The target is the flagellar secretion chaperone FliS, from Pseudomonadota.

Target sequence: MFGLNAGVNAYAKVGVETGVVAASPARLIVMLYEGAIAACNLAIKHIRERDYAGKSADLTKAISIIENGLRASLDSKGGGEIAESLDALYVYMSKRLYLANSQSDIAAVEEVVRLLNELNEAWSALASQSAGAVPRQEPQQHSQRQLEKAYS

Starting minibinder: MKKNSFFSKEEVEILREAFDETLSEASDEELLKFYFAIKRKLAERSGSAEEVDKEYEREMKKLKESQ

A model of the two together, with the target as the first chain:
């Protein structure tokens, strides 16, 4: 199987907690959203626990995923107005999280989590329709358990 | 880190191709819905979501009439 090695670094960084299944292109994007959401939720918990160093690490991770993954991926051609609109939302979210980090502002982080969830739902809808991608039909294997374990 | 590029250049290129491929495989209707879902989120912060909803209805009608 060839292509898995070429993309392993991106999959390893994004999906280490979600599994190693060869994902569709849209699933890779969804994994970035899920990672940013998880980091934001940990930050909220750390604020409530007064763990400000942990909160800072979490929000820095969320901002890095948004800026260096999601936003950086918009520098390619394509998208047009979609890319422009996504960029505006990503810039807003990064600025919101940056300020929230300095102020430990839970409400601001929660707003970003809501936006990320809504965008994630939109991308997930597109991902379910990527029939042109390689259909990695399971080879009649019990691999469902591995997918469920990646969820933990 | 954000200062040191959280993703490598190769990883960013893979993400760029994922973005482009995902959008290129979507139908015109799916893209219109996706675009307006995003635009609505932008407009909610400025209080203009109703205007975006009306624009969406007009553009969807145009799309279906052109099919």
């Amino acid at each position: 199987m060839f292509g898995l090695n070429a993309g392993v670094n991106a999959y390893a960084k994004v999906g280490v907690e979600t599994g190693v299944v060869a994902a569709s292109p849209a699933r890779l994007i969804v994994m970035l959203y899920e990672g940013a959401i998880a980091a934001c939720n940990l930050a909220i918990k750390h604020i409530r626990e007064r763990d400000y160093a942990g909160k800072s690490a979490d929000l820095t991770k969320a901002i890095s995923i948004i800026e260096n993954g999601l936003r950086a991926s918009l520098d390619s051609k394509g998208g047009g107005e979609i890319a422009e609109s996504l960029d505006a939302l990503y810039v807003y979210m990064s600025k919101r999280l940056y300020l929230a980090n300095s102020q430990s502002d839970i409400a601001a982080v929660e707003e970003v989590v809501r936006l990320l969830n809504e965008l994630n739902e939109a991308w997930s809808a597109l991902a379910s329709q990527s029939a042109g991608a390689v259909p990695r039909q399971e080879p009649q294997q019990h691999s469902q358990r591995q997918l469920e374990k990646a969820y933990s | 880190m954000k200062k040191n590029s959280f993703f490598s250049k190769e990883e960013v290129e893979i993400l760029r191709e994922a973005f482009d491929e995902t959008l290129s495989e979507a139908s015109d209707e799916e893209l219109l819905k996706f675009y307006f879902a995003i635009k609505r989120k932008l407009a909610e912060r400025s209080g203009s979501a109703e205007e975006v909803d009306k624009e969406y209805e007009r553009e969807m009608k145009k799309l279906k009439e052109s099919q």

Every structure and outcome here is a computer prediction, and none was measured in an experiment.

## Step 1: E25F

The binder's E25, on its first helix, only grazed the target's S130. With phenylalanine there, predicted binding was weaker. The variant could not be placed reliably on FliS, so the cause remained uncertain.

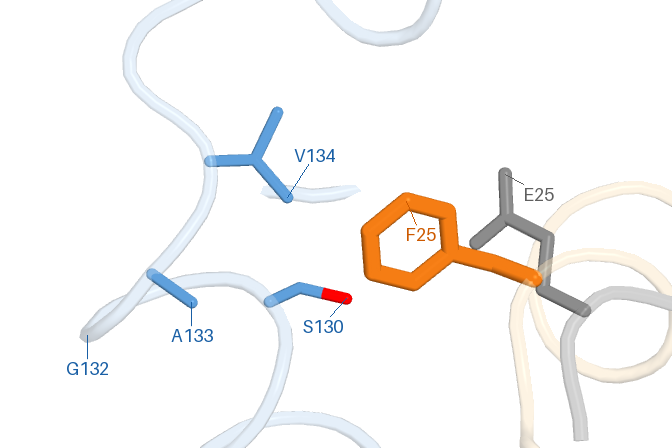
E25F near target S130 and A133, with the old side chain gray, the new one orange and target residues blue. Only one of the repeated predictions is pictured each time, with dashes for its possible hydrogen bonds; the discussion ignores those that don't recur across predictions.

## Step 2: F7Y, E30D and I38V

The binder's loop residue F7 lay against target L32, I65, N68 and G69. On its second helix, E30 touched target Q129, and I38 met target S85, L86 and L89. Together the edits were computed to be highly unfavorable. No trustworthy pose emerged, and no single edit could be blamed.

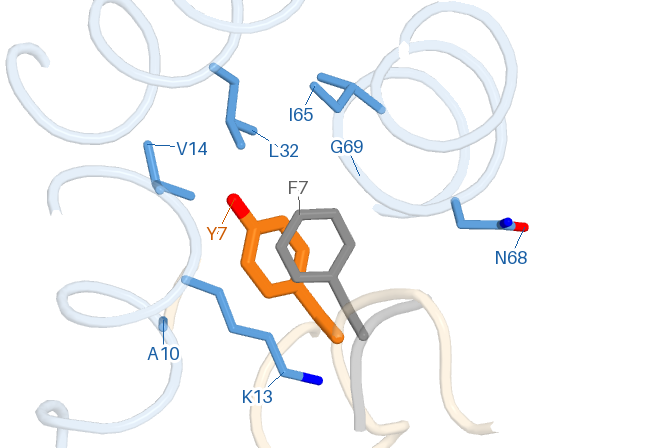
F7Y overlaid on the earlier pose, near target L32, N68 and G69.

## Step 3: R45D

R45, on the binder's second helix, rested against target Y92. Aspartate was predicted to destabilize the complex greatly. Its placement was uncertain, but a short, acidic side chain is plausibly a poor substitute for a long, basic one here.

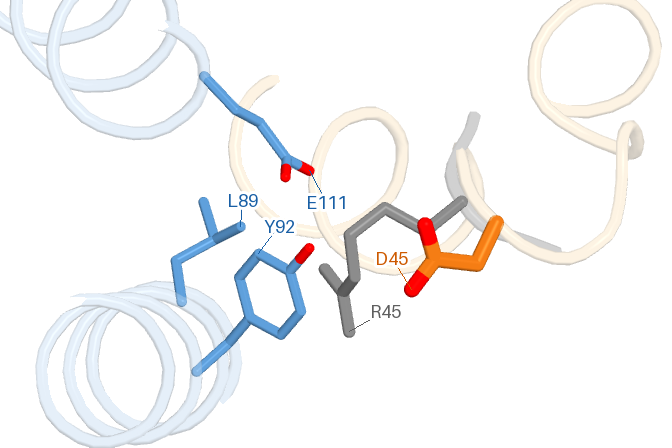
R45D overlaid on the earlier pose, near target L89, Y92 and E111.

## Step 4: M1L, E30K and R45M

The binder's terminal M1 had no lasting partner, while E30 and R45 touched target Q129 and Y92, respectively. The modelled interaction got weaker. In a shifted pose, L1 remained free, K30 met target L126 and hydrogen-bonded to the S128 backbone, and M45 kept target Y92. The altered charges may have mattered, but their effects could not be separated.

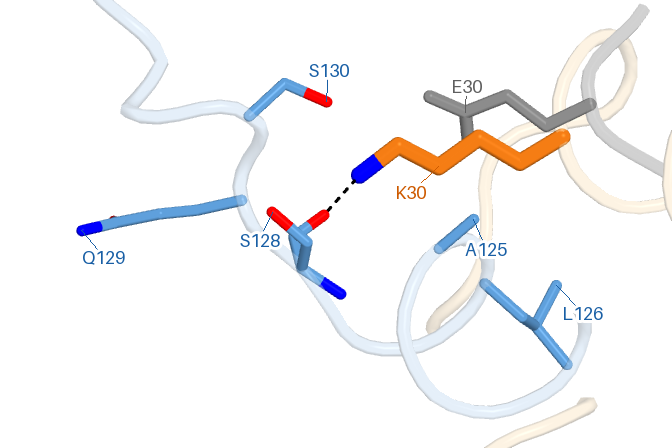
E30K near target L126, S128 and Q129.

## Step 5: T22V

On the binder's first helix, T22 hydrogen-bonded to the backbone of target A26 and nestled against A26, W123 and L126. Valine made predicted binding much stronger, and this design became the running best.

V22 gave up the hydrogen bond but kept those neighbors, adding target P25 and A127 as the binder resettled. Valine is shaped like threonine, with a methyl in place of the hydroxyl, which probably suited this largely nonpolar patch.

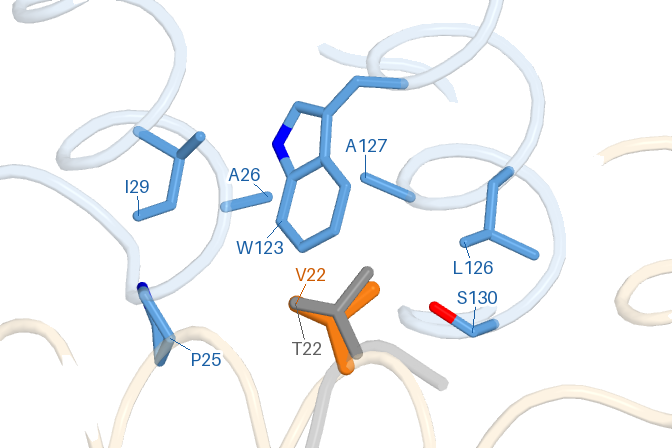
T22V among target P25, A26, W123, L126 and A127.

## Step 6: E25A

With V22 carried forward, the binder's E25 still just brushed target S130. Trimming it to alanine was expected to hurt substantially. A25 skimmed target S130 and A133, and the pose moved: binder R16 lost its hydrogen bond to the target's A72 backbone, and binder K41 left target L115. Such distant losses may have outweighed new packing against target I29.

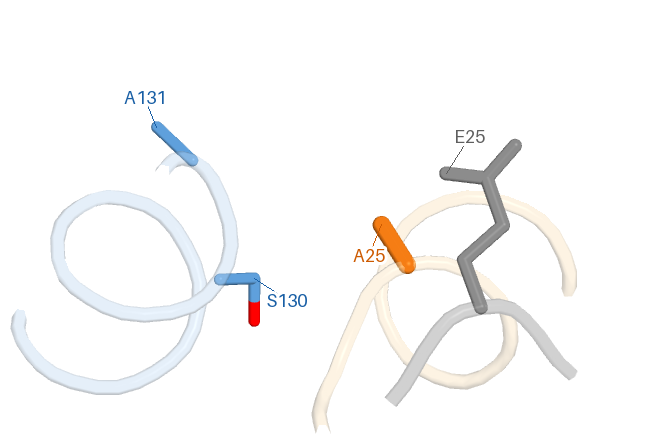
E25A beside target S130 and A131.

## Step 7: L15I

The binder's L15, on the first helix, sat against target L32 and G69. Isoleucine was computed to be unfavorable. It kept L32 but traded G69 for target V14 and S73, while binder F19 slid from target L74 and L86 toward I29 and L70. Branching closer to the backbone may have disturbed how its neighbor fitted.

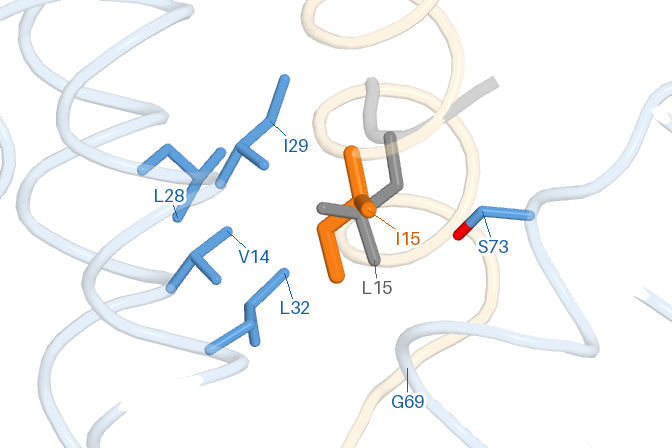
L15I near target V14, L32, G69 and S73.

## Step 8: F19W

One turn along, the binder's F19 touched target L74, L86 and W123. Predicted binding was weaker with tryptophan. Yet W19 kept those partners, reached target I29 and hydrogen-bonded to target S73. The contacts did not explain the decline, though the larger ring may have been crowded.

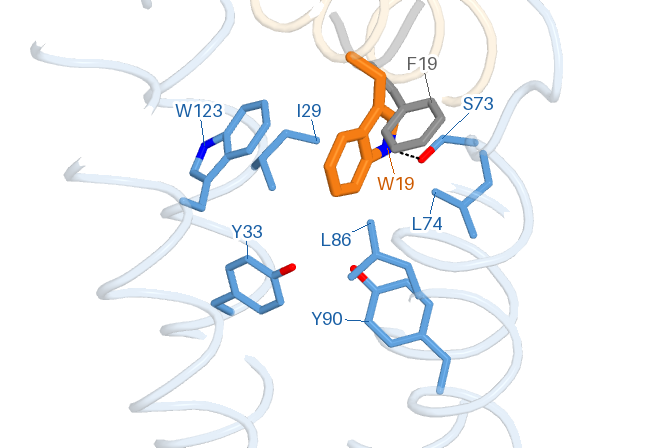
F19W among target I29, S73, L74, L86 and W123.

## Step 9: K2L

K2, in the binder's opening loop, made no persistent contact with FliS. Leucine left the modelled interaction far weaker. It found no partner either, although the pose shifted and binder F19 and F34 both lost target L86. Why so remote an edit mattered was unclear.

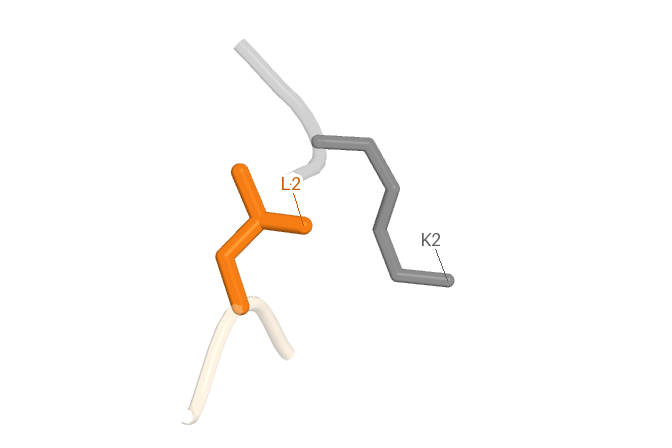
K2L, with the old binder overlaid on the new pose and no target residue close enough to draw.

## Step 10: V22S, E25L and R45P

The binder's V22 met target P25, A26, W123, L126 and A127, while E25 grazed target S130 and R45 leaned on target Y92. The combination was predicted to destabilize the complex severely.

S22 restored the hydrogen bond to target A26 but packed less widely, L25 met target P25 and S130, and P45 lost touch with FliS. A polar group in a nonpolar patch and a helix-disrupting proline were both plausible causes.

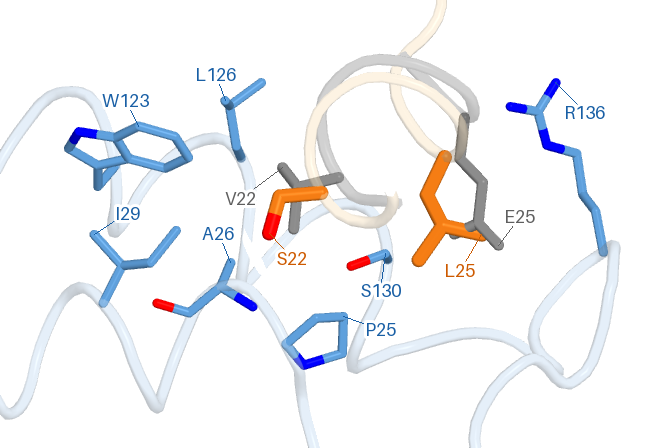
V22S and E25L near target P25, A26, W123 and S130.

## Step 11: F7Y, L15I and F19M

The binder's F7 and L15 shared target L32 and G69, with F7 also touching N68. Binder F19 lay against target L74, L86 and W123. This set was computed to be favorable, and all three edits joined V22 in the running best.

In the adjusted pose, Y7 kept its partners, I15 added target S73, and M19 met target I29, L70, S73 and W123. L15I had been unfavorable alone, so flexible methionine may have accommodated it, although no variant isolated that effect.

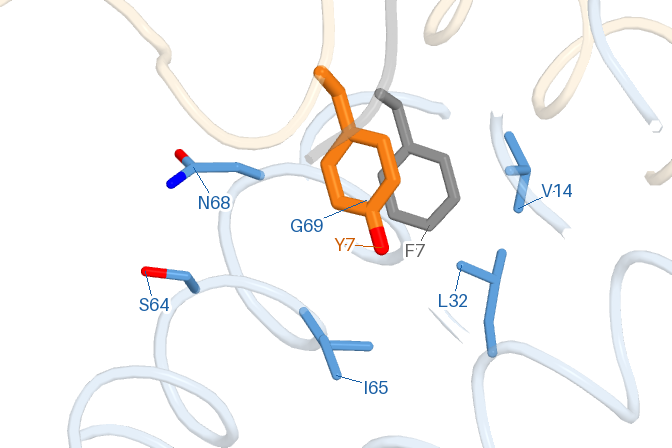
F7Y beside target L32, N68 and G69.

## Step 12: R45L

The binder's R45 now touched target Y92 and L115 and formed a salt bridge with E111. The swap to leucine weakened the modelled interaction. L45 retained only target Y92, and the pose shifted. Arginine probably did two jobs, packing with its carbon chain and pairing its charged tip with an acid.

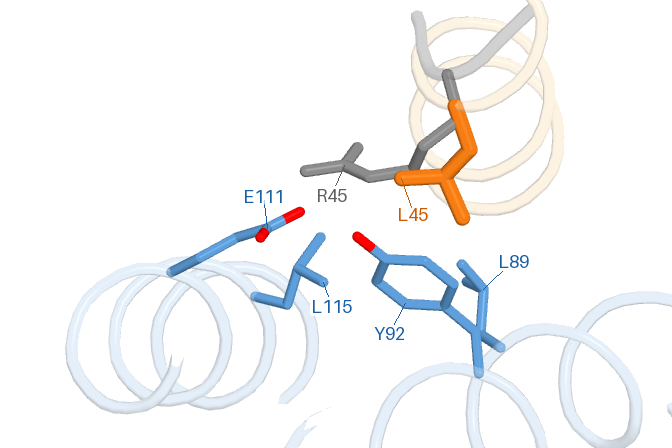
R45L near target Y92, E111 and L115.

## Step 13: K64L

K64, on the binder's third helix, had no regular partner on FliS. Predicted binding was essentially unchanged with leucine, and the edit was not kept. L64 also stayed unengaged, which likely explained the indifference.

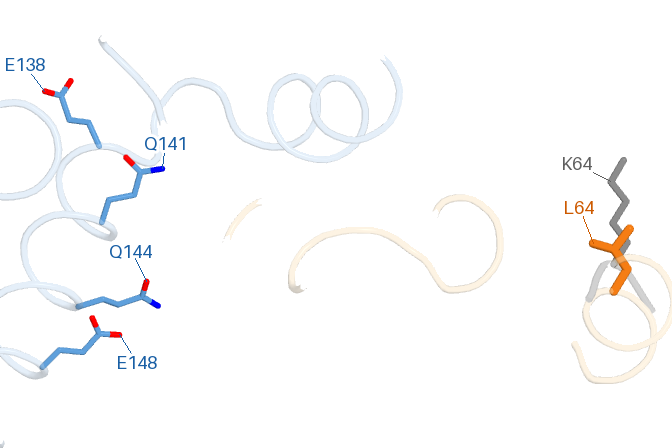
K64L with target E138, Q141, Q144 and E148.

## Step 14: F34W

On the binder's second helix, F34 was surrounded by target I82, L86, A122, W123 and L126. Enlarging the ring was expected to hurt badly. W34 gained a hydrogen bond to the target's A122 backbone but lost I82, and binder L23, I38 and K41 each lost a partner. The extra bulk may have pushed the helices out of position.

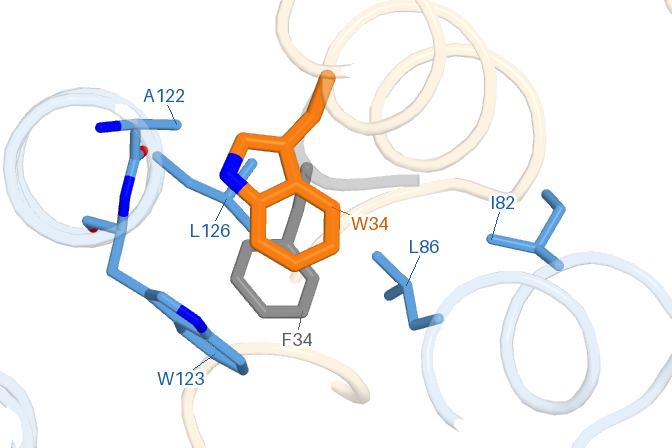
F34W among target I82, L86, A122, W123 and L126.

## Step 15: E25A, K41L and E59R

The binder's E25 still skimmed target S130, and E59, on its third helix, had no stable contact. Binder K41 lay along target L89 and L115 and formed a salt bridge with E118. These edits were predicted to stabilize the complex, and all entered the running best.

L41 gave up the salt bridge but kept its neighbors and added target L119. R59 paired with target E81, binder E44 paired with target R114, and A25 remained peripheral. Better nonpolar packing, the new charge pairs or both may have been responsible. E25A alone had been very unfavorable in an earlier design.

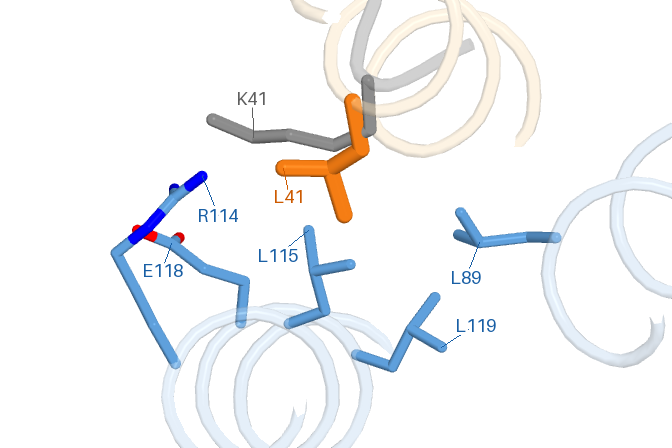
K41L among target L89, L115, E118 and L119.

## Step 16: E30D, K39Q and R45L

On the binder's second helix, E30 touched target Q129 and K39 brushed target S85. R45 met target Y92 and E111, close to the like charge of R114. Predicted binding came out weaker. D30 kept its partner, Q39 hydrogen-bonded to target S85, and L45 held only target Y92. As in step 12, the lost salt bridge was a likely contributor, though not isolated here.

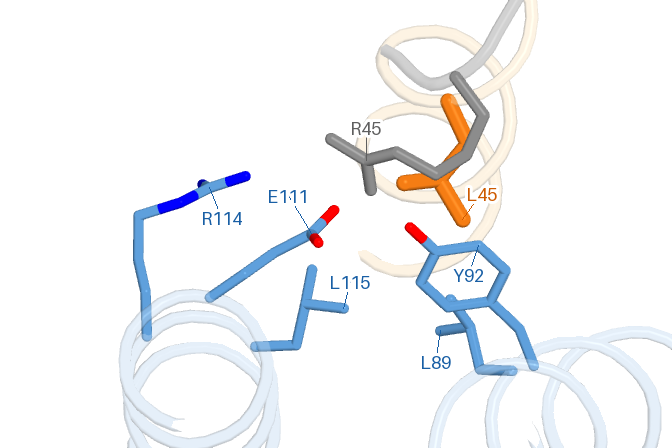
R45L near target Y92, E111 and R114.

## What FliS wants from a binder

The best design overall came from step 15, carrying F7Y, L15I, F19M, T22V, E25A, K41L and E59R. Its interface was modelled with confidence, and its predicted binding was far stronger than at the start.

Final sequence: MKKNSFYSKEEVEIIREAMDEVLSAASDEELLKFYFAIKRLLAERSGSAEEVDKEYERRMKKLKESQ

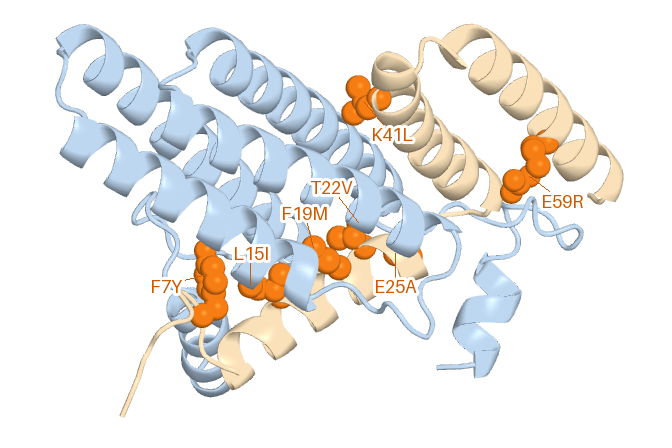
The final complex, with FliS pale blue, the binder pale orange and side chains that differ from the start as orange spheres.

The predictions favor a snug, nonpolar face across the binder's first two helices. The clearest preference is for valine over a polar side chain at position 22, facing target A26, W123 and L126. Phenylalanine suits position 34 beside it. Binder Y7, I15 and M19 are favored as a set against the surface around target I29, L32 and G69, while binder I38, L41 and L42 cover the region around target L86 and L89.

At the edge, the models favor a long, positive side chain at position 45, reaching target Y92 and E111. Binder R59 opposite target E81 fits the same pattern, though it and L41 were favorable only as part of a group.

The predictions argue against tryptophan at binder positions 19 and 34, even with an added hydrogen bond, and against removing R45. They also advise care with lone nonpolar edits at K2 and E25, where having little contact with the target did not make a residue safe to change.